User: The target is the DUF2087 domain-containing protein from Eubacteriales.

Target sequence: MKSLNNFLDPEGRLVKFPSKRPLQMEALTYLAKKFSPDREYTEREVNELLLEWHTFKDPATLRRELYDRRFLDRDPYGRSYRLKEDFRRSLGGDGQEL

Starting minibinder: QNAAELRKEILGSDPEALREAYNRYKESFEKLDLDDRASLKDALKNIADPLYGDGSGVDYDSPAYKKRKAAYKVVDKMTIEELRELLSDIKSLQ

Predicted complex (target, then binder):
């Protein structure tokens, strides 16, 4: 079974966005966990955080995937992003053991 | 879909919707580096997002999502001159 680790460099940065949907969701979950659950981010701040965690210089695509696949929420004007509530709850209250 | 078709679709959008999309990103639009193709692509996609439906958690398998992703593929292939021209035309309509 392929794992996300095959798509990370030694520093934990995503070196390629996987082509298979299950691995795409794993990669997006991994990236989403780099966001602070109690913080709002501007578009620029999201891009800068994503640049720390991937190597192919395409934070805009990753930002849109995180939004489209319900990891991030944003205001109607795209000025503020935050972890989507459903995902945040899966991490904060019970993330270790179900 | 090609750049000419996308240009016609965006410029022919509901004027109020296009103005609202532009106003969301006006500050970023005014600060665009016209020599940075990646920034121009991102700006155009930001304008296009609300024109192709809501960006707030629409099912990514939906027809609306698929249309938006198809538009992104066209944007990704546009030359820097095509991007500059379309972004300038969008601004001029405001």
């Amino acid at each position: 079974m392929k794992s996300l680790n095959n798509f990370l460099d030694p520093e934990g940065r995503l070196v390629k966005f996987p082509s298979k949907r299950p691995l795409q969701m794993e990669a997006l979950t991994y990236l989403a966990k780099k966001f602070s659950p109690d913080r709002e981010y501007t578009e620029r701040e999201v891009n800068e955080l994503l640049l720390e965690w991937h190597t192919f210089k395409d934070p805009a695509t990753l930002r849109r995937e995180l939004y489209d696949r319900r990891f991030l929420d944003r205001d109607p004007y795209g000025r503020s992003y935050r972890l989507k509530e459903d995902f945040r709850r899966s991490l904060g209250g019970d993330g270790q053991e179900l | 879909q090609n750049a000419a078709e996308l240009r016609k679709e965006i410029l022919g959008s509901d004027p109020e919707a296009l103005r609202e999309a532009y106003n969301r990103y006006k500050e970023s639009f005014e600060k665009l580096d016209l020599d940075d193709r990646a920034s121009l692509k991102d700006a155009l996609k930001n304008i296009a997002d609300p024109l192709y439906g809501d960006g707030s958690g629409v099912d990514y398998d939906s027809p609306a999502y698929k249309k938006r992703k198809a538009a992104y593929k066209v944007v990704d292939k546009m030359t820097i001159e095509e991007l500059r021209e379309l972004l300038s035309d969008i601004k001029s309509l405001q």

Advisor: All structures and outcomes here are predicted by a model rather than measured, so real binding may differ.

User: What does P to I at position 50 of the binder do?

Advisor: P50, in helix 3, has no lasting contact with the target. The variant is about level by the score, so the starting design remains the incumbent. I50 finds no partner either. Elsewhere, binder V58 gains a backbone hydrogen bond to target R70 and binder K69 a salt bridge to target D68, while binder D61 loses its bridge to target R21.

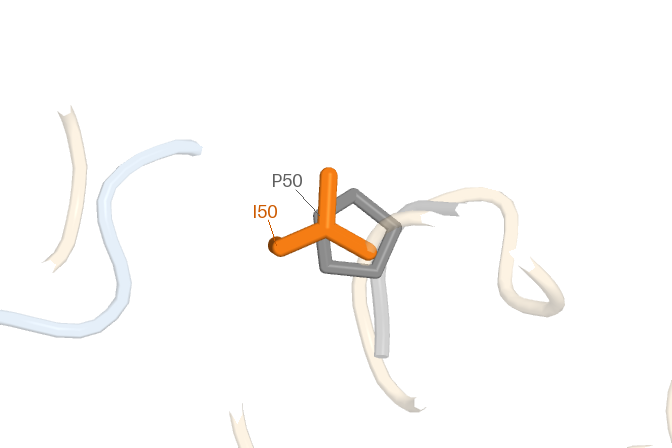
P to I at position 50, old side chain gray and new orange, with no target residue (otherwise blue) near enough to draw. Here and below, any dashes link polar atoms that lie close in one sampled model; the description keeps to bonds found in a majority of the models.

User: How about K to H at position 45 with S to P at position 56?

Advisor: K45, in helix 3, rests against target R64 despite their shared charge, and loop residue S56 grazes target Y67. This variant is predicted to bind worse. It cannot be placed reliably on the target. Proline may restrict the loop, but either substitution could be responsible.

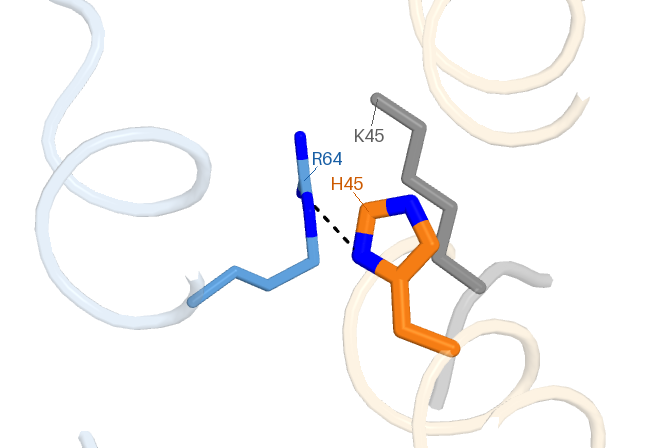
K to H at position 45, beside target R64.

User: And D to W at position 42?

Advisor: D42, in helix 3, forms salt bridges with target R63 and R64, touches target A60 and lies near target E43. The substitution is expected to hurt. No dependable arrangement emerges, probably because a bulky, neutral ring cannot replace a carboxylate beside arginines.

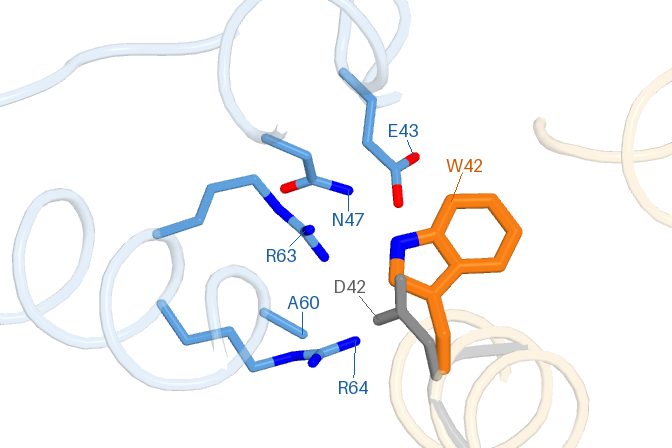
D to W at position 42, overlaid on the incumbent's pose near target E43, A60, R63 and R64.

User: What about D to Y at position 61 with Y to N at position 65?

Advisor: Loop residue D61 pairs with target R21, and Y65, in helix 4, leans on target D68. Predicted binding is essentially unchanged, so neither substitution is kept. Y61 has no stable partner, but N65 hydrogen-bonds to target R64 and D68, and binder K69 also pairs with that aspartate. Gains and losses may cancel.

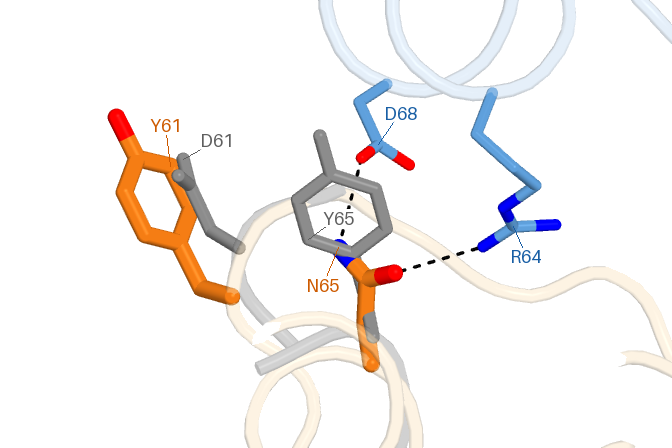
D to Y at position 61 and Y to N at position 65, near target R64 and D68, with the old binder overlaid on the new pose.

User: What happens with R to A at position 24 and P to V at position 50?

Advisor: R24, in helix 2, lies against target P76 and Y77 and hydrogen-bonds to that proline's backbone, while P50 has no regular partner. The modelled interface improves greatly, making this the incumbent. A24 and V50 both touch target Y77, whose backbone now hydrogen-bonds to binder Y25. Binder D49 and V58 reach target R74 and Y67 respectively, though the bridge to target R21 goes. Compact nonpolar groups may let target Y77 nestle closer, but neither substitution can be credited alone.

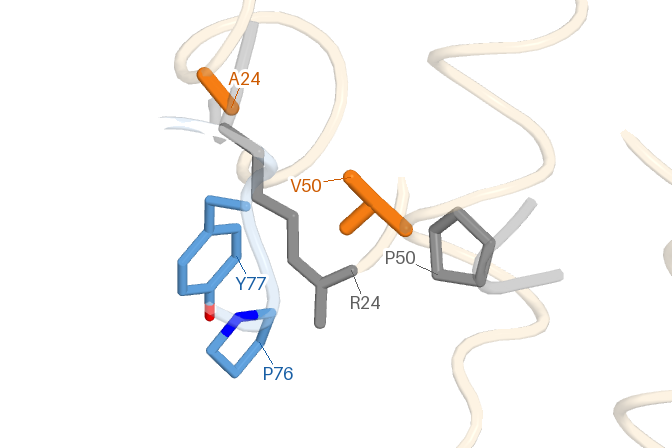
R to A at position 24 and P to V at position 50, with target P76 and Y77.

User: What does Y to F at position 65 do?

Advisor: In the new incumbent, Y65 only brushes target D68. The variant is far inferior by the score. F65 presses against that aspartate, binder V50 leaves target Y77, and binder V58 trades packing against target Y67 and D68 for R70. A ring without its hydroxyl may suit an acidic neighbour poorly, though that hardly explains the distant losses.

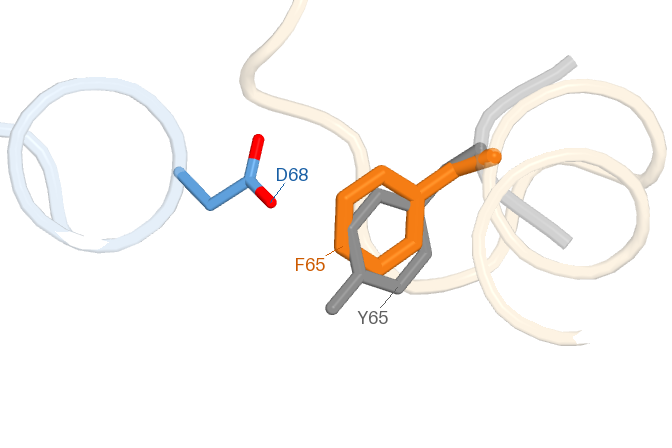
Y to F at position 65, beside target D68.

User: And V to L at position 58?

Advisor: Loop residue V58 sits against target Y67 and D68 and makes a backbone hydrogen bond to target R70. Leucine is expected to hurt badly. The hydrogen bond survives but the packing disappears, suggesting that this spot fits valine's shorter, beta-branched shape.

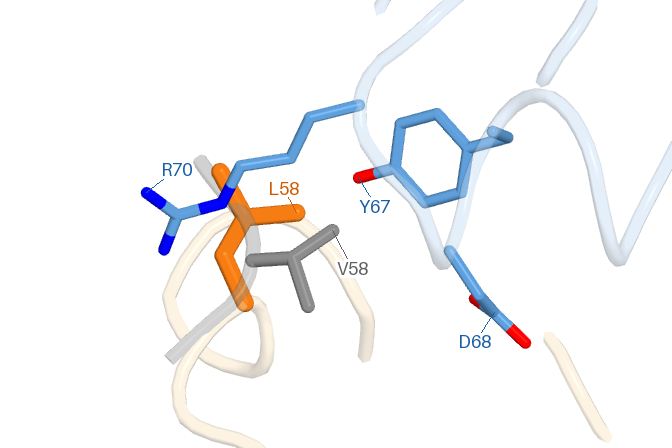
V to L at position 58, with target Y67, D68 and R70.

User: How about Y to D at position 60 with R to W at position 68?

Advisor: Loop residue Y60 lies along target R69 and R70 and hydrogen-bonds to the backbone of target D68. Binder R68, in helix 4, bridges to that same aspartate, near target R74. The modelled interface deteriorates sharply, and the binder's placement becomes uncertain. Losing aromatic packing and a charge pair together is a plausible cause, although their shares are unknown.

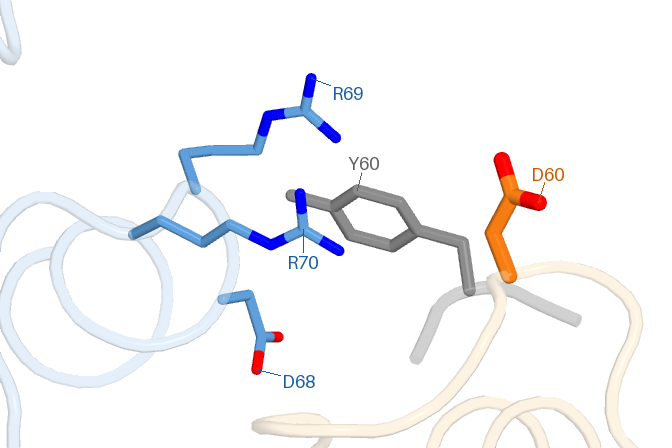
Y to D at position 60, overlaid on the incumbent's pose near target D68, R69 and R70.

User: What about D to A at position 54?

Advisor: Loop residue D54 makes only glancing contact with target Y67. The variant is predicted to bind better and becomes the incumbent. A54 settles against that tyrosine and binder G55 gains a backbone hydrogen bond to it, although binder D49 loses its packing against target R74. Removing a charge that prefers water probably lets the loop approach the ring.

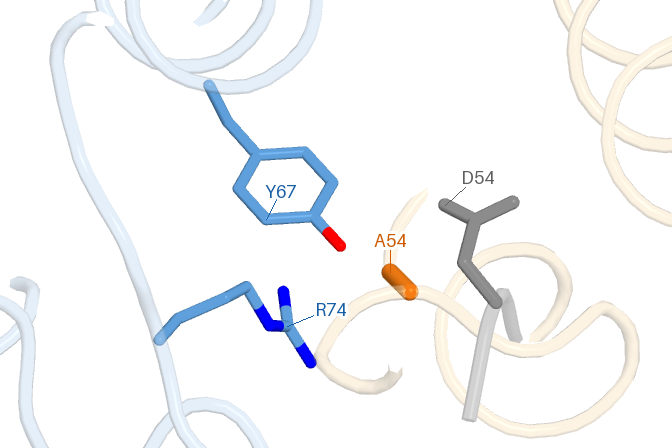
D to A at position 54, near target Y67 and R74, with the old binder overlaid on the new pose.

User: What happens with E to H at position 20 and D to S at position 49?

Advisor: E20, in helix 2, hydrogen-bonds to target Y77, and D49, in helix 3, bridges target R64 and R74. By the score, this pair is far inferior. The model finds no convincing complex. Serine cannot balance the arginines' charge, a likely cost, though histidine may contribute too.

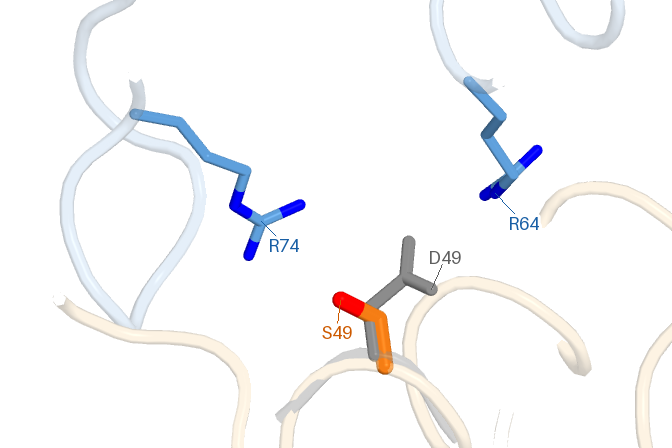
D to S at position 49, overlaid on the incumbent's pose near target R64 and R74.

User: And K to Y at position 69 with Y to E at position 72?

Advisor: Both lie in helix 4, where K69 pairs with target E65 and D68, and Y72 rests on target R64. Much worse binding is predicted, with no trustworthy placement. The pair removes a positive charge beside acids and a ring beside arginine, and either loss could matter.

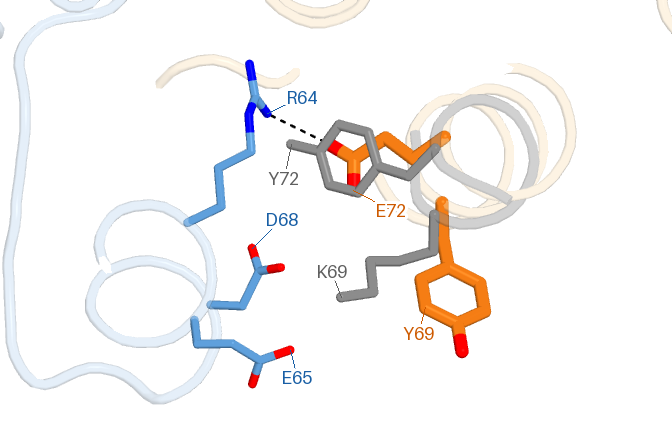
K to Y at position 69 and Y to E at position 72, with target R64, E65 and D68.

User: What does K to I at position 45 do?

Advisor: K45 lies against target R64. The modelled interface deteriorates markedly. I45 still touches that arginine, but binder D42 loses its backbone hydrogen bond to it. Lysine's flexible, unbranched chain may fit best here, which would also agree with the earlier histidine variant.

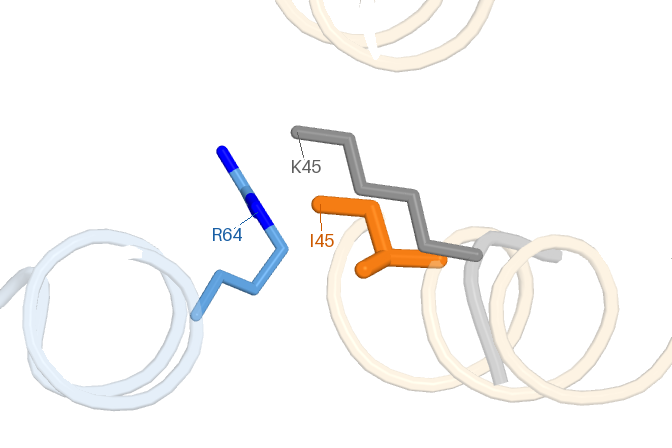
K to I at position 45, beside target R64.

User: How about N to S at position 46?

Advisor: N46, in helix 3, hydrogen-bonds to target R64. Serine is expected to help, and this variant takes over as the incumbent. S46 keeps the bond, while binder V58 adds packing against target R70. A smaller polar group may do the same job with less crowding.

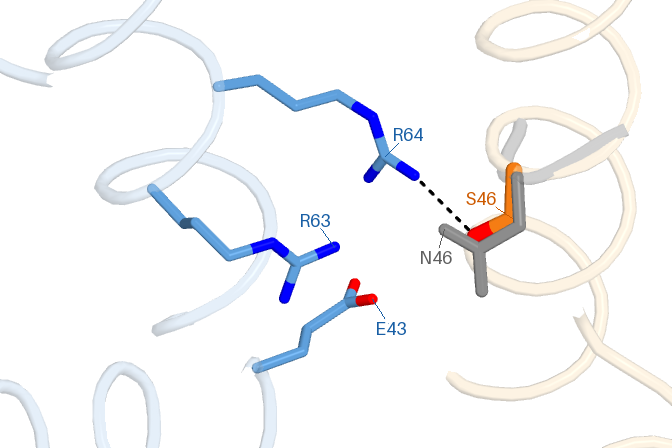
N to S at position 46, with target E43, R63 and R64.

User: And A to V at position 24?

Advisor: A24 touches target Y77. The variant is predicted to bind much worse. V24 keeps that contact and binder E20 joins it, but binder Y25 moves its hydrogen bond from target E43 to the backbone of target Y77. Binder A54 and V58 lose packing against target R74 and R70 respectively. The added bulk may nudge the binder enough to loosen its loop.

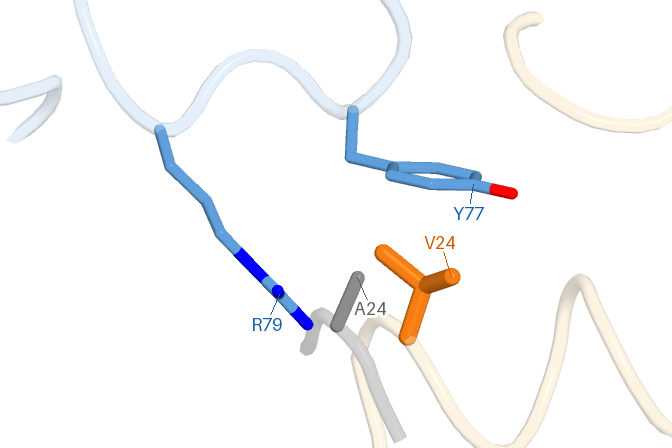
A to V at position 24, with target Y77 and R79.

User: What about D to W at position 49 with G to Y at position 55?

Advisor: D49 pairs with target R64 and R74, and loop residue G55 makes a backbone hydrogen bond to target Y67. Together the substitutions are expected to hurt severely. New contacts cannot be assigned reliably. Both variants lacking D49 fare poorly, which suggests its charge matters, but neither isolates it, and replacing glycine could also distort the loop.

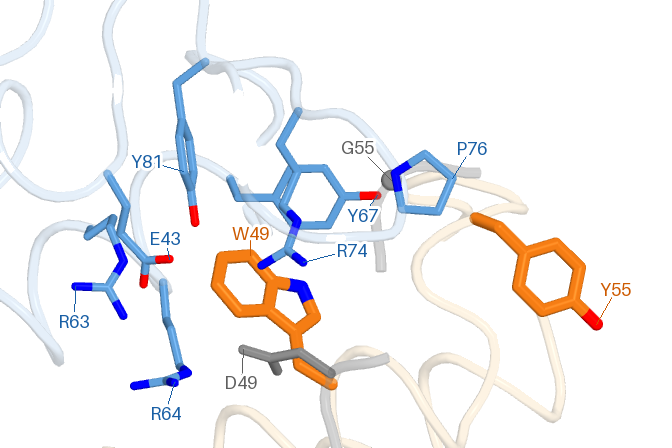
D to W at position 49 and G to Y at position 55, overlaid on the incumbent's pose near target R64, Y67 and R74.

User: What happens with A to I at position 24 and V to D at position 58?

Advisor: A24 meets target Y77, while V58 nestles among target Y67, D68 and R70. The result is far inferior by the score. I24 touches target Y77 and R79, but D58 retains only the backbone bond to target R70. Binder A54 leaves target R74, which now has the like-charged binder R68 nearby, and binder G57 loses its backbone bond to target Y67. Extra bulk at position 24 and an acid near target D68 may both interfere.

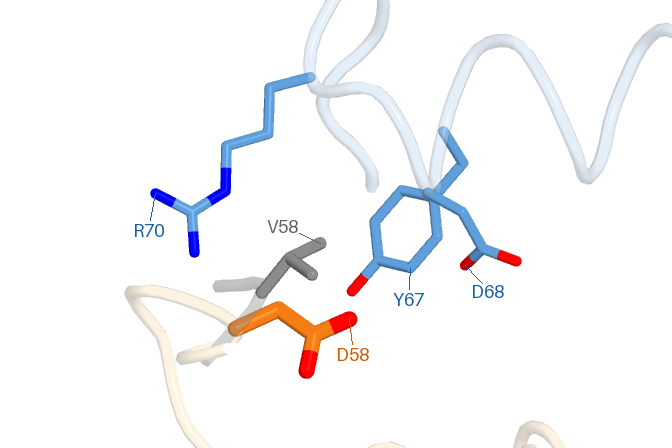
V to D at position 58, with target Y67, D68 and R70.

User: Which design is best overall?

Advisor: The incumbent carrying R to A at position 24, N to S at position 46, P to V at position 50 and D to A at position 54. It is predicted to bind far better than the start, with a confidently modelled interface.

Final sequence: QNAAELRKEILGSDPEALREAYNAYKESFEKLDLDDRASLKDALKSIADVLYGAGSGVDYDSPAYKKRKAAYKVVDKMTIEELRELLSDIKSLQ

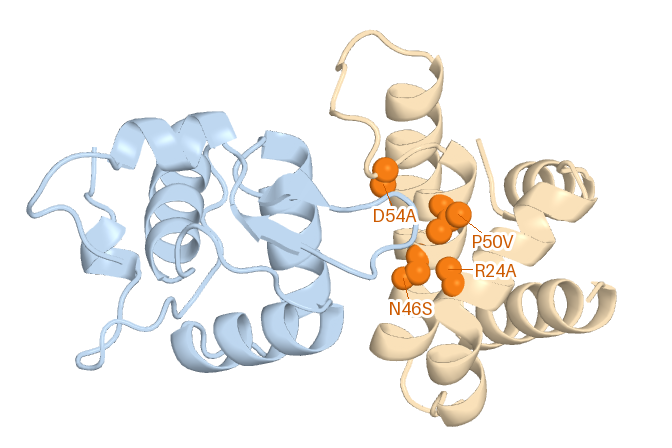
The final complex, with the target pale blue, the binder pale orange and the substituted side chains as orange spheres.

User: What does this target want from a binder?

Advisor: The predictions favor acids facing its arginines: binder D42 at target R63 and R64, and binder D49 at target R64 and R74. Target R64 is further surrounded by the binder's flexible K45, small polar S46 and aromatic Y72. The target's acidic E65 and D68 call for positive partners, with binder K69 reaching both and binder R68 the aspartate.

Elsewhere they favor compact nonpolar side chains: binder A24 and V50 at target Y77, binder A54 at target R74, and binder V58 among target Y67, D68 and R70. Binder G55 and G57 offer backbone bonds to target Y67. Tyrosines combine packing with hydrogen bonding, binder Y25 at target E43 and binder Y60 along target D68 to R70.

They argue against enlarging binder A24 or V58, or placing tryptophan at position 42, isoleucine at 45 or phenylalanine at 65. Removing the central salt bridges also looks costly, though much of that evidence comes from paired substitutions.